Nanobody swaps against an MmcQ/YjbR family protein

The nanobody covers a mostly helical surface of a bacterial MmcQ/YjbR family DNA-binding protein, where exposed tryptophans and a valine lie among charged side chains. All structures and binding outcomes here come from computation, and none has been measured.

Target: MRTRKEVIEFCMSLKQVYEDYPFHDSNWTLMRHEMNKKTFAFIFERNGHIWVNIKCDPEWILVWRETYDSVVPAFHMNKKYWNSIILDGSVPDEDIKRMIGESYDLIQAGIRRQK

Starting nanobody: QVQLAESGGGLVQAGGSLRLSCAASGRISDFILIGWFRQAPGKERDFVAGIRLSPDRTYYADSVKGRFTITRDNYKNTLYLQMDSLKPEDTAVYYCKGLRYNLSTGRYENVWGQGTLVTVSS

Backbone model:
């Protein structure tokens, strides 16, 4: 997983998700929950790679950063709760999906209560 | 539900050793992340050591590197923390924590134990 399109497609496979472009700078794609309008993934190009900002449990946040050189304190976000994933091929797709999925769960309120 | 249970805490002299155990009611290999945290009186809970599973990679807080070793036993479904060269500042309640994906709920969940007290006397 390396492209904006691949990340959007994965985010859209999660239920009740929409993509949004609230900034006039079209470099930022926001993946949001339909129910509460909150953003769980910020997708942008920086330094020749796609970056994804995701929310993370603050108790696990350092473990993710220590696991991958390309998981860093989030660009433009509160670094206590957010990581950036640099999509340079060094982070396996499985872990990119896990970090996005965790962010989706942390941000949403009640979207999976029916399961 | 998967449960975690810590044991092996106690009173030890500075410079001594203890081994903590964290028994899982399910498979340890089902966790994405599993590790040890500690909380001293009046302080926030801090990361101690952890394993990112499959493939296993271990991580340590700077304050415990070279003194503590995290391991797991897949046969016994148990996580261990070997604590050597203990210092009074290691005194805390130690908690086992794991991150897993719950297929029944479709959600990521953290599982905690109840904690085990380690006291290091000077």
């Amino acid at each position: 997983m390396r492209t904006r399109k691949e990340v959007i497609e994965f985010c859209m496979s999660l239920k009740q998700v929409y993509e949004d472009y609230p900034f006039h700078d079209s470099n930022w794609t926001l993946m949001r929950h339909e129910m509460n309008k909150k953003t769980f993934a910020f997708i942008f190009e920086r330094n020749g790679h796609i970056w994804v900002n995701i929310k993370c449990d603050p108790e696990w946040i350092l473990v993710w950063r220590e696991t991958y050189d390309s998981v860093v304190p989030a660009f433009h976000m509160n670094k206590k709760y957010w990581n950036s994933i640099i999509l340079d091929g060094s982070v396996p797709d499985e872990d990119i999906k896990r970090m996005i999925g965790e962010s989706y769960d942390l941000i949403q309120a009640g979207i999976r209560r029916q399961k | 539900q998967v449960q975690l249970a810590e044991s092996g805490g106690g009173l030890v002299q500075a410079g001594g050793s203890l081994r903590l155990s964290c028994a899982a009611s399910g498979r340890i290999s089902d966790f994405i992340l599993i590790g040890w945290f500690r909380q001293a009186p009046g302080k926030e809970r801090d990361f101690v050591a952890g394993i990112r599973l499959s493939p296993d990679r271990t991580y340590y807080a700077d304050s415990v590197k070279g003194r503590f070793t995290i391991t797991r036993d897949n046969y016994k479904n148990t996580l261990y923390l070997q604590m050597d060269s203990l210092k009074p500042e290691d005194t805390a309640v130690y908690y086992c924590k794991g991150l897993r994906y719950n297929l029944s709920t479709g959600r990521y969940e953290n599982v905690w134990g109840q904690g085990t007290l380690v006291t290091v006397s000077s």

Numbering is sequential along each chain, not by an antibody scheme. Target residues are marked as such, and all others are the binder's. Each mutant is made from and compared with the baseline, the best design so far.

1. Leu33 in CDR1 rests on target Trp60 and Trp64. Tyr59 in CDR2 lies against target Val63, Glu66 and Thr67, hydrogen-bonding to the last, while Gly106 in CDR3 grazes target Asp105. Is the p.Leu33Ile, p.Tyr59Lys, p.Gly106Ala mutant a weaker or stronger predicted partner? Result: Apparently neither, so the baseline stays. Ile33 also reaches target Val63, and Lys59 trades the threonine contacts for a salt bridge with target Glu66. Gains and losses may cancel.

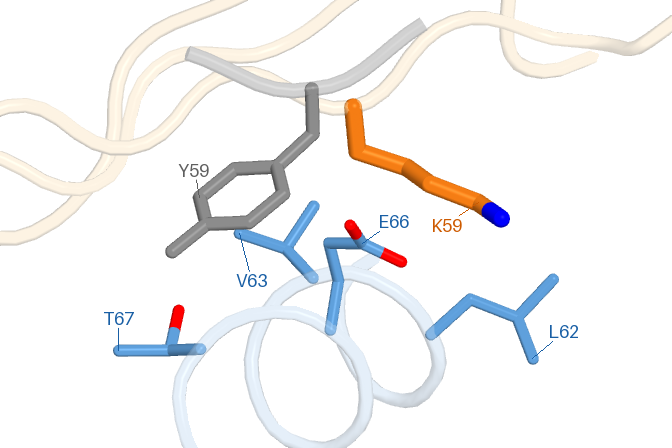
p.Tyr59Lys beside target Val63, Glu66 and Thr67, with the old side chain gray, the new one orange and target residues blue. Throughout, dashed lines are the polar contacts of just the one model drawn; the discussion ignores those that don't recur across predictions.

2. Ile32 in CDR1 contacts target Trp64 and Arg98, Tyr59 holds target Thr67, and Arg107 in CDR3 leans on target Asp105. Do p.Ile32Leu, p.Tyr59Leu and p.Arg107Asn improve, impair or maintain predicted binding? Result: They likely impair it greatly. No reliable complex emerges, so there are no contacts to show which swap is responsible.

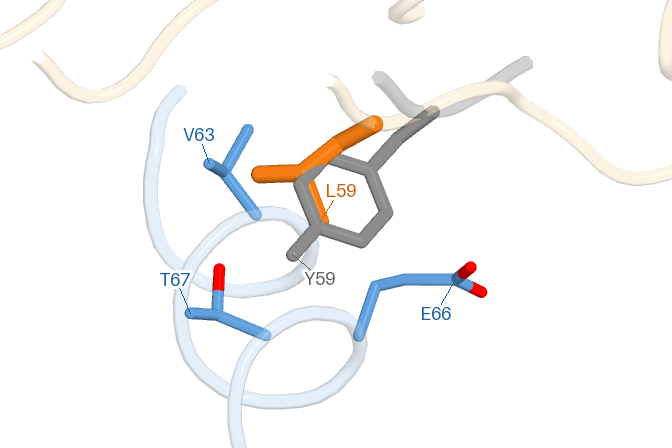
p.Tyr59Leu with target Val63, Glu66 and Thr67.

3. Gly35 in CDR1 just brushes target Trp60, while Gly106 and Arg107 sit by target Asp105. After p.Gly35Asp, p.Gly106Asn and p.Arg107His, is the binder expected to attach better? Result: No, far less well, and its placement is uncertain. A carboxylate crowded against tryptophan could be costly, but this mutant cannot separate the causes.

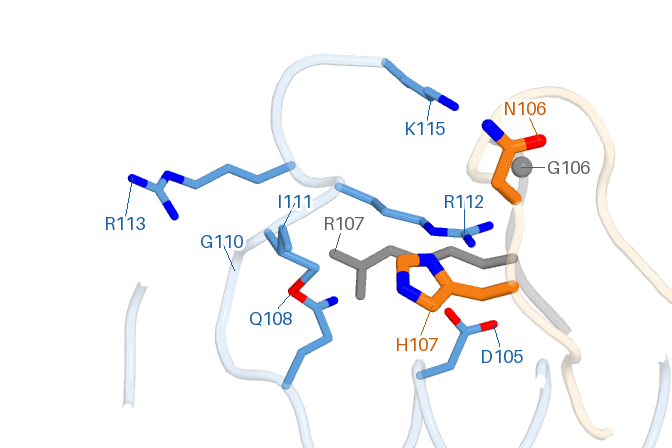
p.Arg107His and p.Gly106Asn near target Asp105 and Gln108, with the mutant laid onto the earlier pose.

4. Arg107 touches target Asp105, and Asn110 in CDR3 hydrogen-bonds to target Asp57 and Trp60. What do p.Arg107Lys and p.Asn110Gln do to predicted affinity? Result: They lower it. Lys107 forms a salt bridge with target Asp105 and a hydrogen bond to target Gln108. Gln110 keeps its partners and adds target Glu102, while Arg57 loses its bond to the target Thr67 backbone. The added polar contacts do not explain the decline.

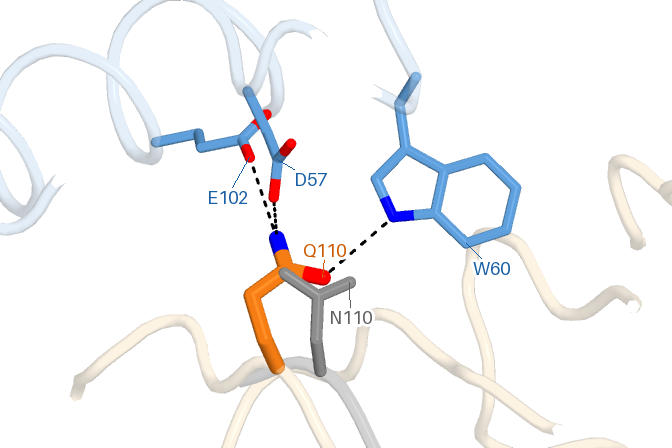
p.Asn110Gln with target Asp57, Trp60 and Glu102.

5. Arg57 in CDR2 bonds to the target Thr67 backbone. In CDR3, Gly98 and Gly106 skim target Trp60 and Asp105, respectively. Is the p.Arg57Asn, p.Gly98Met, p.Gly106Trp mutant predicted to be weaker or stronger? Result: Much weaker, it appears. Asn57 has no stable partner, Trp106 lands on target Phe10, Glu94, Lys97 and Arg98, and Tyr108 leaves target Arg98 and Gly101. The added bulk may displace CDR3.

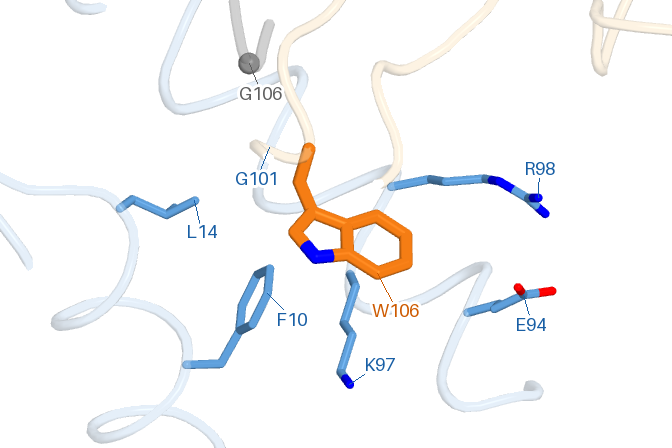
p.Gly106Trp near target Phe10, Glu94, Lys97 and Arg98, with the old binder laid onto the new pose.

6. Arg107 lies against target Asp105. Does p.Arg107Tyr alone improve, impair or maintain computed binding? Result: It likely impairs it severely. Tyr107 contacts target Gly110, Ile111 and Arg112 instead. These partners apparently cannot replace a positive side chain beside the aspartate.

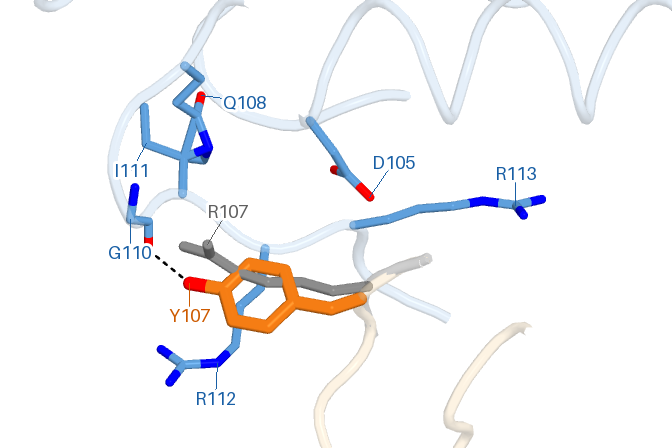
p.Arg107Tyr with target Asp105, Gly110, Ile111 and Arg112.

7. Leu33 sits on target Trp60 and Trp64. After p.Leu33Val, is the binder predicted to attach better? Result: Yes, and this mutant becomes the baseline. Val33 keeps both tryptophans. Arg52 replaces Ile32 against target Trp64, and Arg57 bonds to the target Glu66 backbone. The change in shape may let CDR2 settle more comfortably.

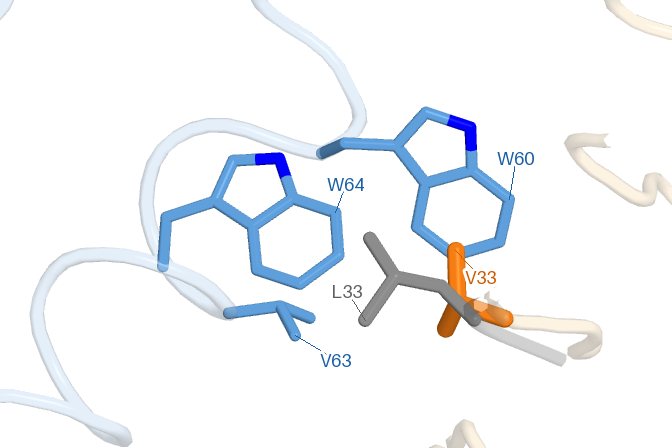
p.Leu33Val with target Trp60, Val63 and Trp64.

8. Ile32 contacts target Arg98, and Val33 the tryptophans. Lys97 in CDR3 lies on target Trp60 and forms salt bridges with target Asp57 and Glu59. What do p.Ile32Phe, p.Val33Leu and p.Lys97Ser do to predicted affinity? Result: They lower it sharply. Phe32 adds target Trp64, but the new CDR2 contacts disappear, and Ser97 makes no salt bridges. Leaving those acids without their lysine is a plausible cause, though it is not tested alone.

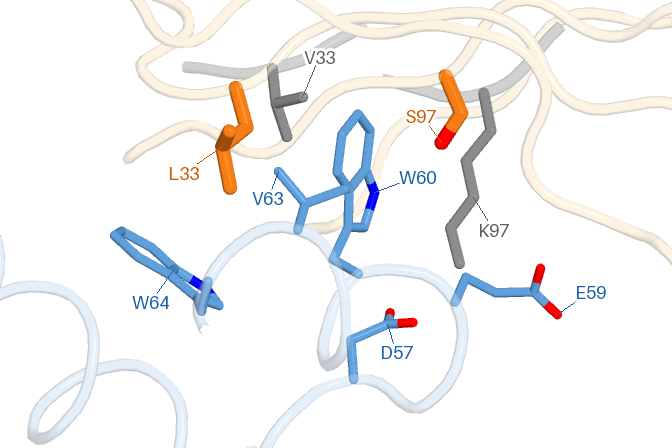
p.Val33Leu and p.Lys97Ser with target Asp57, Glu59, Trp60 and Trp64.

9. Arg52 in CDR2 touches target Trp64 and pairs with target Asp95, close to the like charge of target Arg98. Tyr59 covers target Val63, Glu66 and Thr67. Is the p.Arg52Leu, p.Tyr59Arg mutant a weaker or stronger modelled partner? Result: Apparently neither, and the baseline stays. Leu52 meets target Trp64, Thr67 and Tyr68, while Arg59 lies along target Leu62, Val63 and Glu66. New packing and relief from repulsion may offset the lost salt bridge.

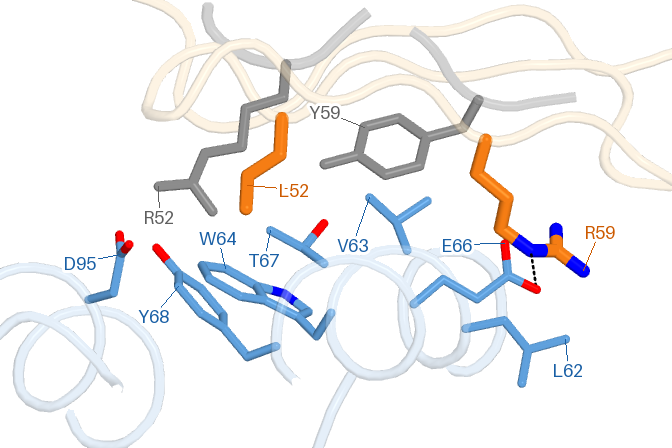
p.Arg52Leu and p.Tyr59Arg with target Val63, Trp64, Glu66, Thr67 and Tyr68.

10. Arg52 pairs with target Asp95, and Asn110 bonds to target Asp57 and Trp60. Do p.Arg52Leu and p.Asn110Gln improve, impair or maintain predicted binding? Result: They likely impair it. Leu52 misses target Tyr68 this time, and Gln110 again adds target Glu102. Both mutants carrying Gln110 decline, which hints that the shorter amide fits better.

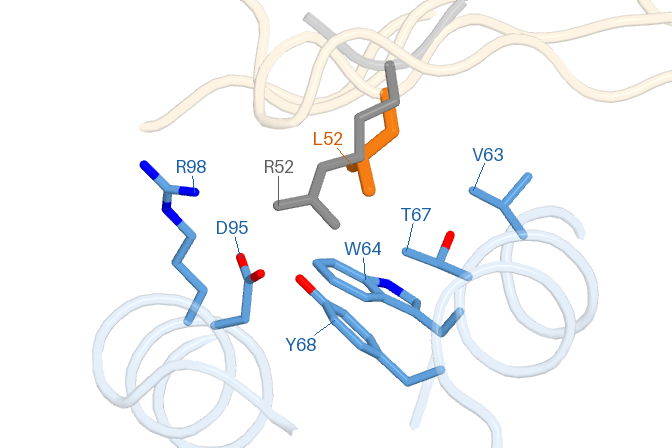
p.Arg52Leu with target Trp64, Thr67, Tyr68 and Asp95.

11. Arg52 contacts target Trp64 and Asp95. After p.Arg52Phe alone, is the binder expected to attach better? Result: No, much less well. Phe52 covers target Val63, Trp64 and Thr67, but the salt bridge goes and Val33 loses target Trp64. In this setting, the ring seems not to repay those losses.

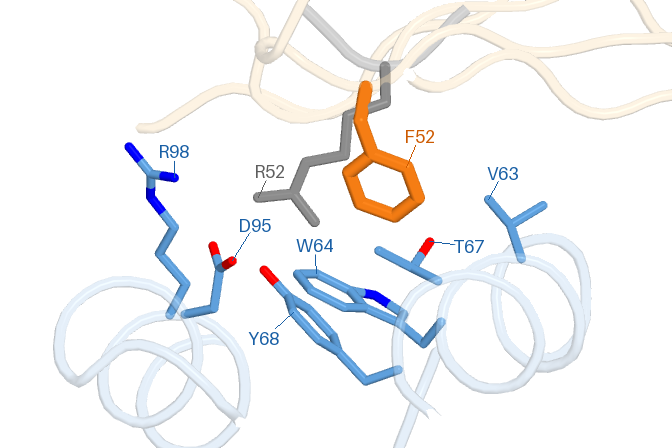
p.Arg52Phe with target Val63, Trp64, Thr67 and Asp95.

12. Val33 touches both target tryptophans, Leu99 in CDR3 rests on target Trp60, and Arg107 meets target Asp105. What do p.Val33Met, p.Leu99Phe and p.Arg107Lys do to predicted affinity? Result: They raise it, and all three enter the baseline. Met33 adds target Val63, Phe99 adds target Glu102, and Lys107 stays by target Asp105 while bonding to target Gln108. Fuller coverage around the tryptophans may help, but no single swap can claim the gain.

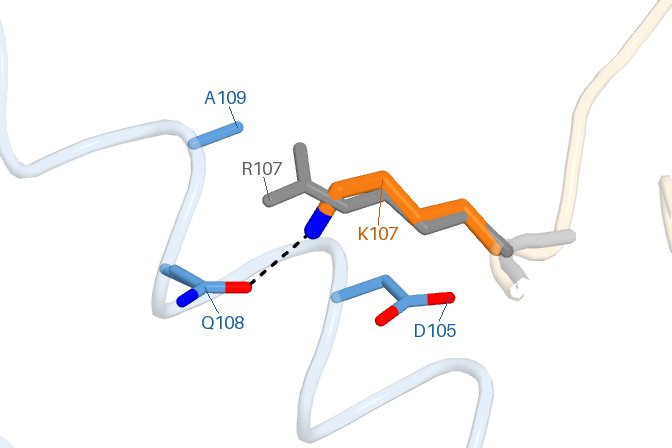
p.Arg107Lys with target Asp105, Gln108 and Ala109.

13. Arg52 still contacts target Trp64 and Asp95. On this baseline, is the p.Arg52Phe mutant predicted to be weaker or stronger? Result: Apparently neither, so it is not kept. Phe52 now reaches target Tyr68 as well as Val63, Trp64 and Thr67, and Met33 retains target Trp64. This fuller packing may explain why the swap is tolerated here.

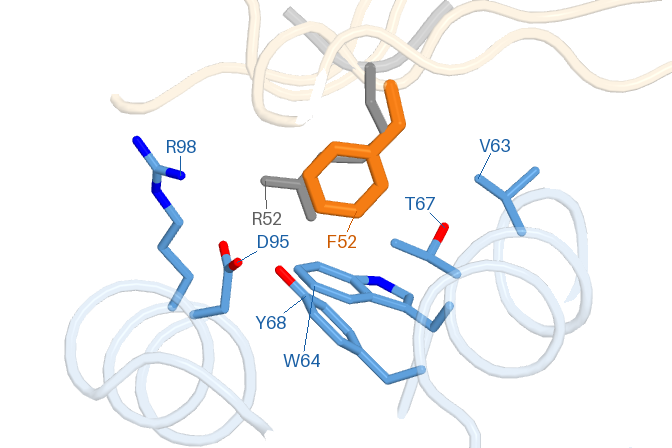
p.Arg52Phe with target Val63, Trp64, Thr67 and Tyr68.

14. Gly35 grazes target Trp60, and Arg57 bonds to the target Glu66 backbone. Tyr108 in CDR3 lies across target Arg98, Gly101 and Glu102, its backbone bonding to target Asp105. Do p.Gly35Ile, p.Arg57Lys and p.Tyr108Phe improve, impair or maintain computed binding? Result: They likely impair it greatly, leaving no dependable pose. Crowding at position 35 is one possibility, and loss of the tyrosine hydroxyl another.

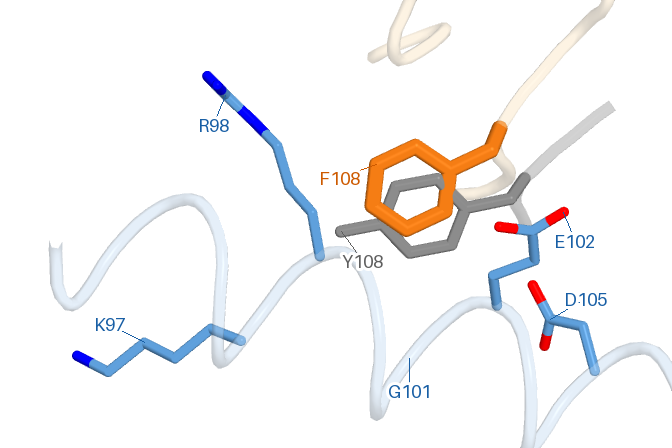
p.Tyr108Phe with target Arg98, Gly101, Glu102 and Asp105.

15. Phe99 contacts target Trp60 and Glu102, and Tyr108 spans target Arg98, Gly101 and Glu102. After p.Phe99Tyr and p.Tyr108Arg, is the binder predicted to attach better? Result: No, far less well. The complex cannot be placed with confidence, and either swap might be responsible.

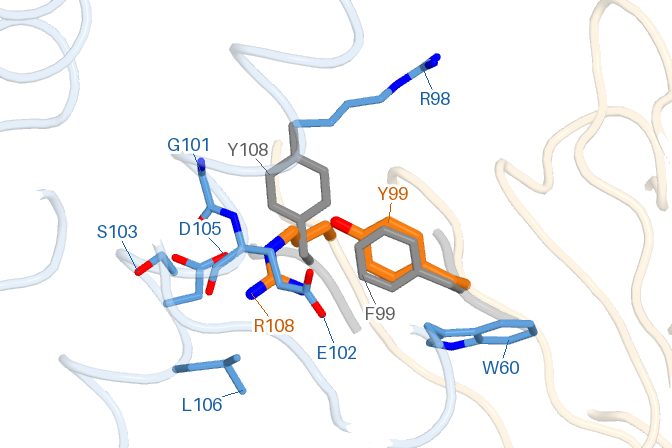
p.Tyr108Arg and p.Phe99Tyr near target Trp60, Arg98 and Glu102, with the mutant laid onto the earlier pose.

16. Tyr108 covers that same stretch of helix. What does p.Tyr108Arg alone do to predicted affinity? Result: It lowers it steeply, again without a trustworthy pose. This swap suffices for the loss, so Tyr99 remains unjudged. Arginine probably forfeits the ring's flat fit over target Gly101 and brings positive charge near target Arg98.

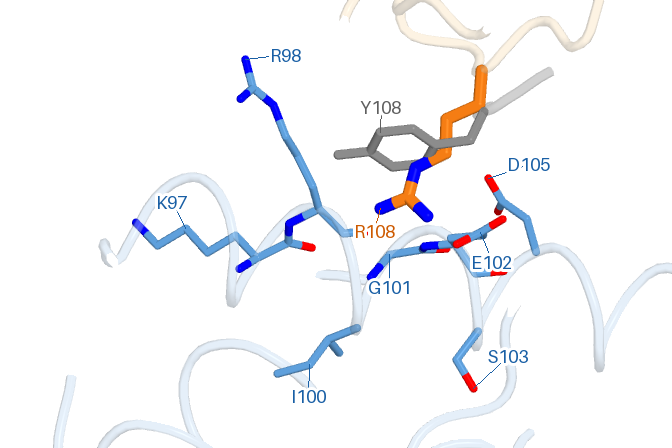
p.Tyr108Arg near target Arg98, Gly101 and Glu102, with the mutant laid onto the earlier pose.

17. Arg52 contacts target Trp64 and Asp95, while Pro55 in CDR2 has no lasting partner. Is the p.Arg52Phe, p.Pro55Val mutant a weaker or stronger predicted partner? Result: Stronger, it appears, and both swaps join the baseline. Phe52 packs as in mutant 13, and Val55 lightly touches target Thr67 and Tyr68. Since Phe52 alone is neutral, Val55 makes the difference in this pairing. So faint a contact explains little, but removing proline may let the loop relax.

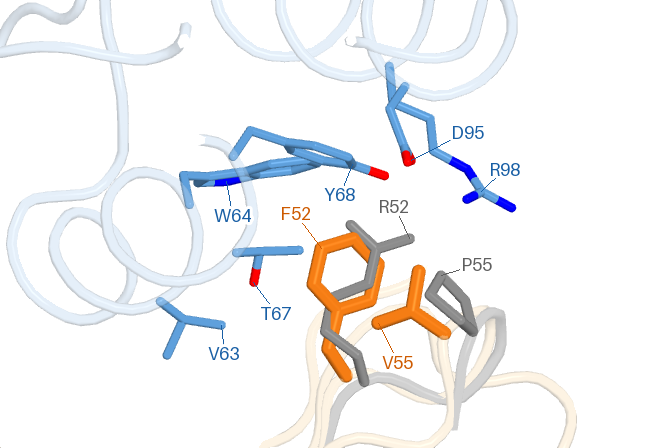
p.Arg52Phe and p.Pro55Val with target Val63, Trp64, Thr67 and Tyr68.

18. Ile32 contacts target Arg98, and Gly35 lies just beside target Trp60. Do p.Ile32Leu and p.Gly35Glu improve, impair or maintain predicted binding? Result: They likely impair it severely, and no reliable pose is found. Glutamate could crowd the tryptophan and repel target Glu59, although Leu32 also appears in the unplaced mutant 2.

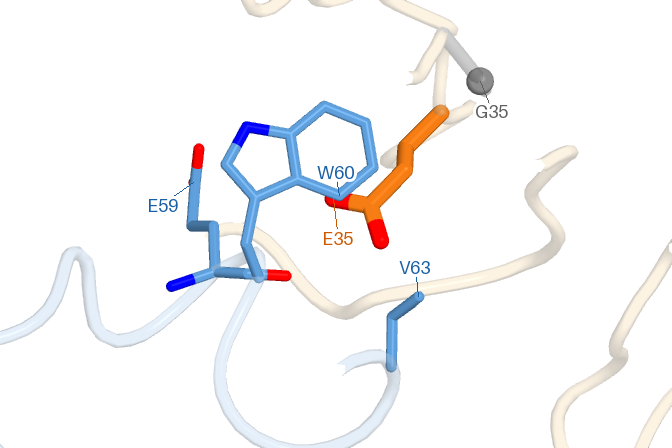
p.Gly35Glu near target Glu59, Trp60 and Val63, with the mutant laid onto the earlier pose.

The best design is mutant 17, carrying p.Leu33Met, p.Arg52Phe, p.Pro55Val, p.Leu99Phe and p.Arg107Lys. Its interface is modelled with confidence, and it is predicted to bind far better than the start.

Final nanobody: QVQLAESGGGLVQAGGSLRLSCAASGRISDFIMIGWFRQAPGKERDFVAGIFLSVDRTYYADSVKGRFTITRDNYKNTLYLQMDSLKPEDTAVYYCKGFRYNLSTGKYENVWGQGTLVTVSS

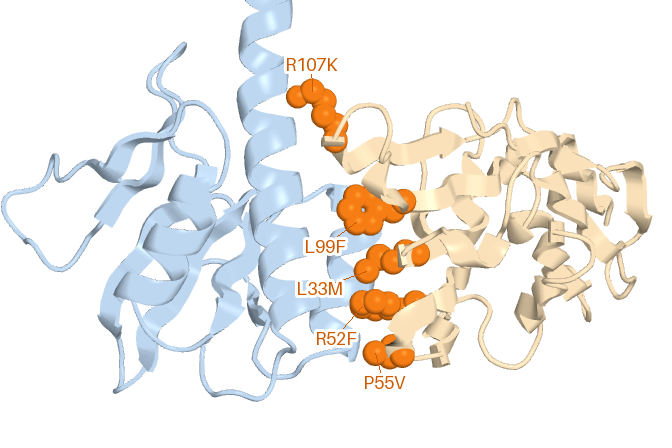
The final complex, with the target pale blue, the binder pale orange and side chains that differ from the start as orange spheres.

The predictions favor nonpolar cover for target Trp60, Val63, Trp64 and Tyr68, supplied by Met33, Phe52 and Phe99 alongside framework Phe37 and Phe47. Phe52 depends on its setting and does best with Val55. Tyr108 suits the helix around target Gly101, while position 59 seems more accommodating.

Around this core, the favored design answers acids with positive side chains: Lys97 at target Asp57 and Glu59, framework Arg45 at target Glu59, and Lys107 by target Asp105. Framework Glu44 pairs with target Lys80, and the short amide of Asn110 bonds to target Asp57 and Trp60.

The predictions argue most directly against tyrosine at 107 and arginine at 108. On evidence from combined swaps only, they also discourage replacing Gly35 or Ile32, shortening Lys97, lengthening Asn110, and placing bulky side chains at binder positions 98 and 106.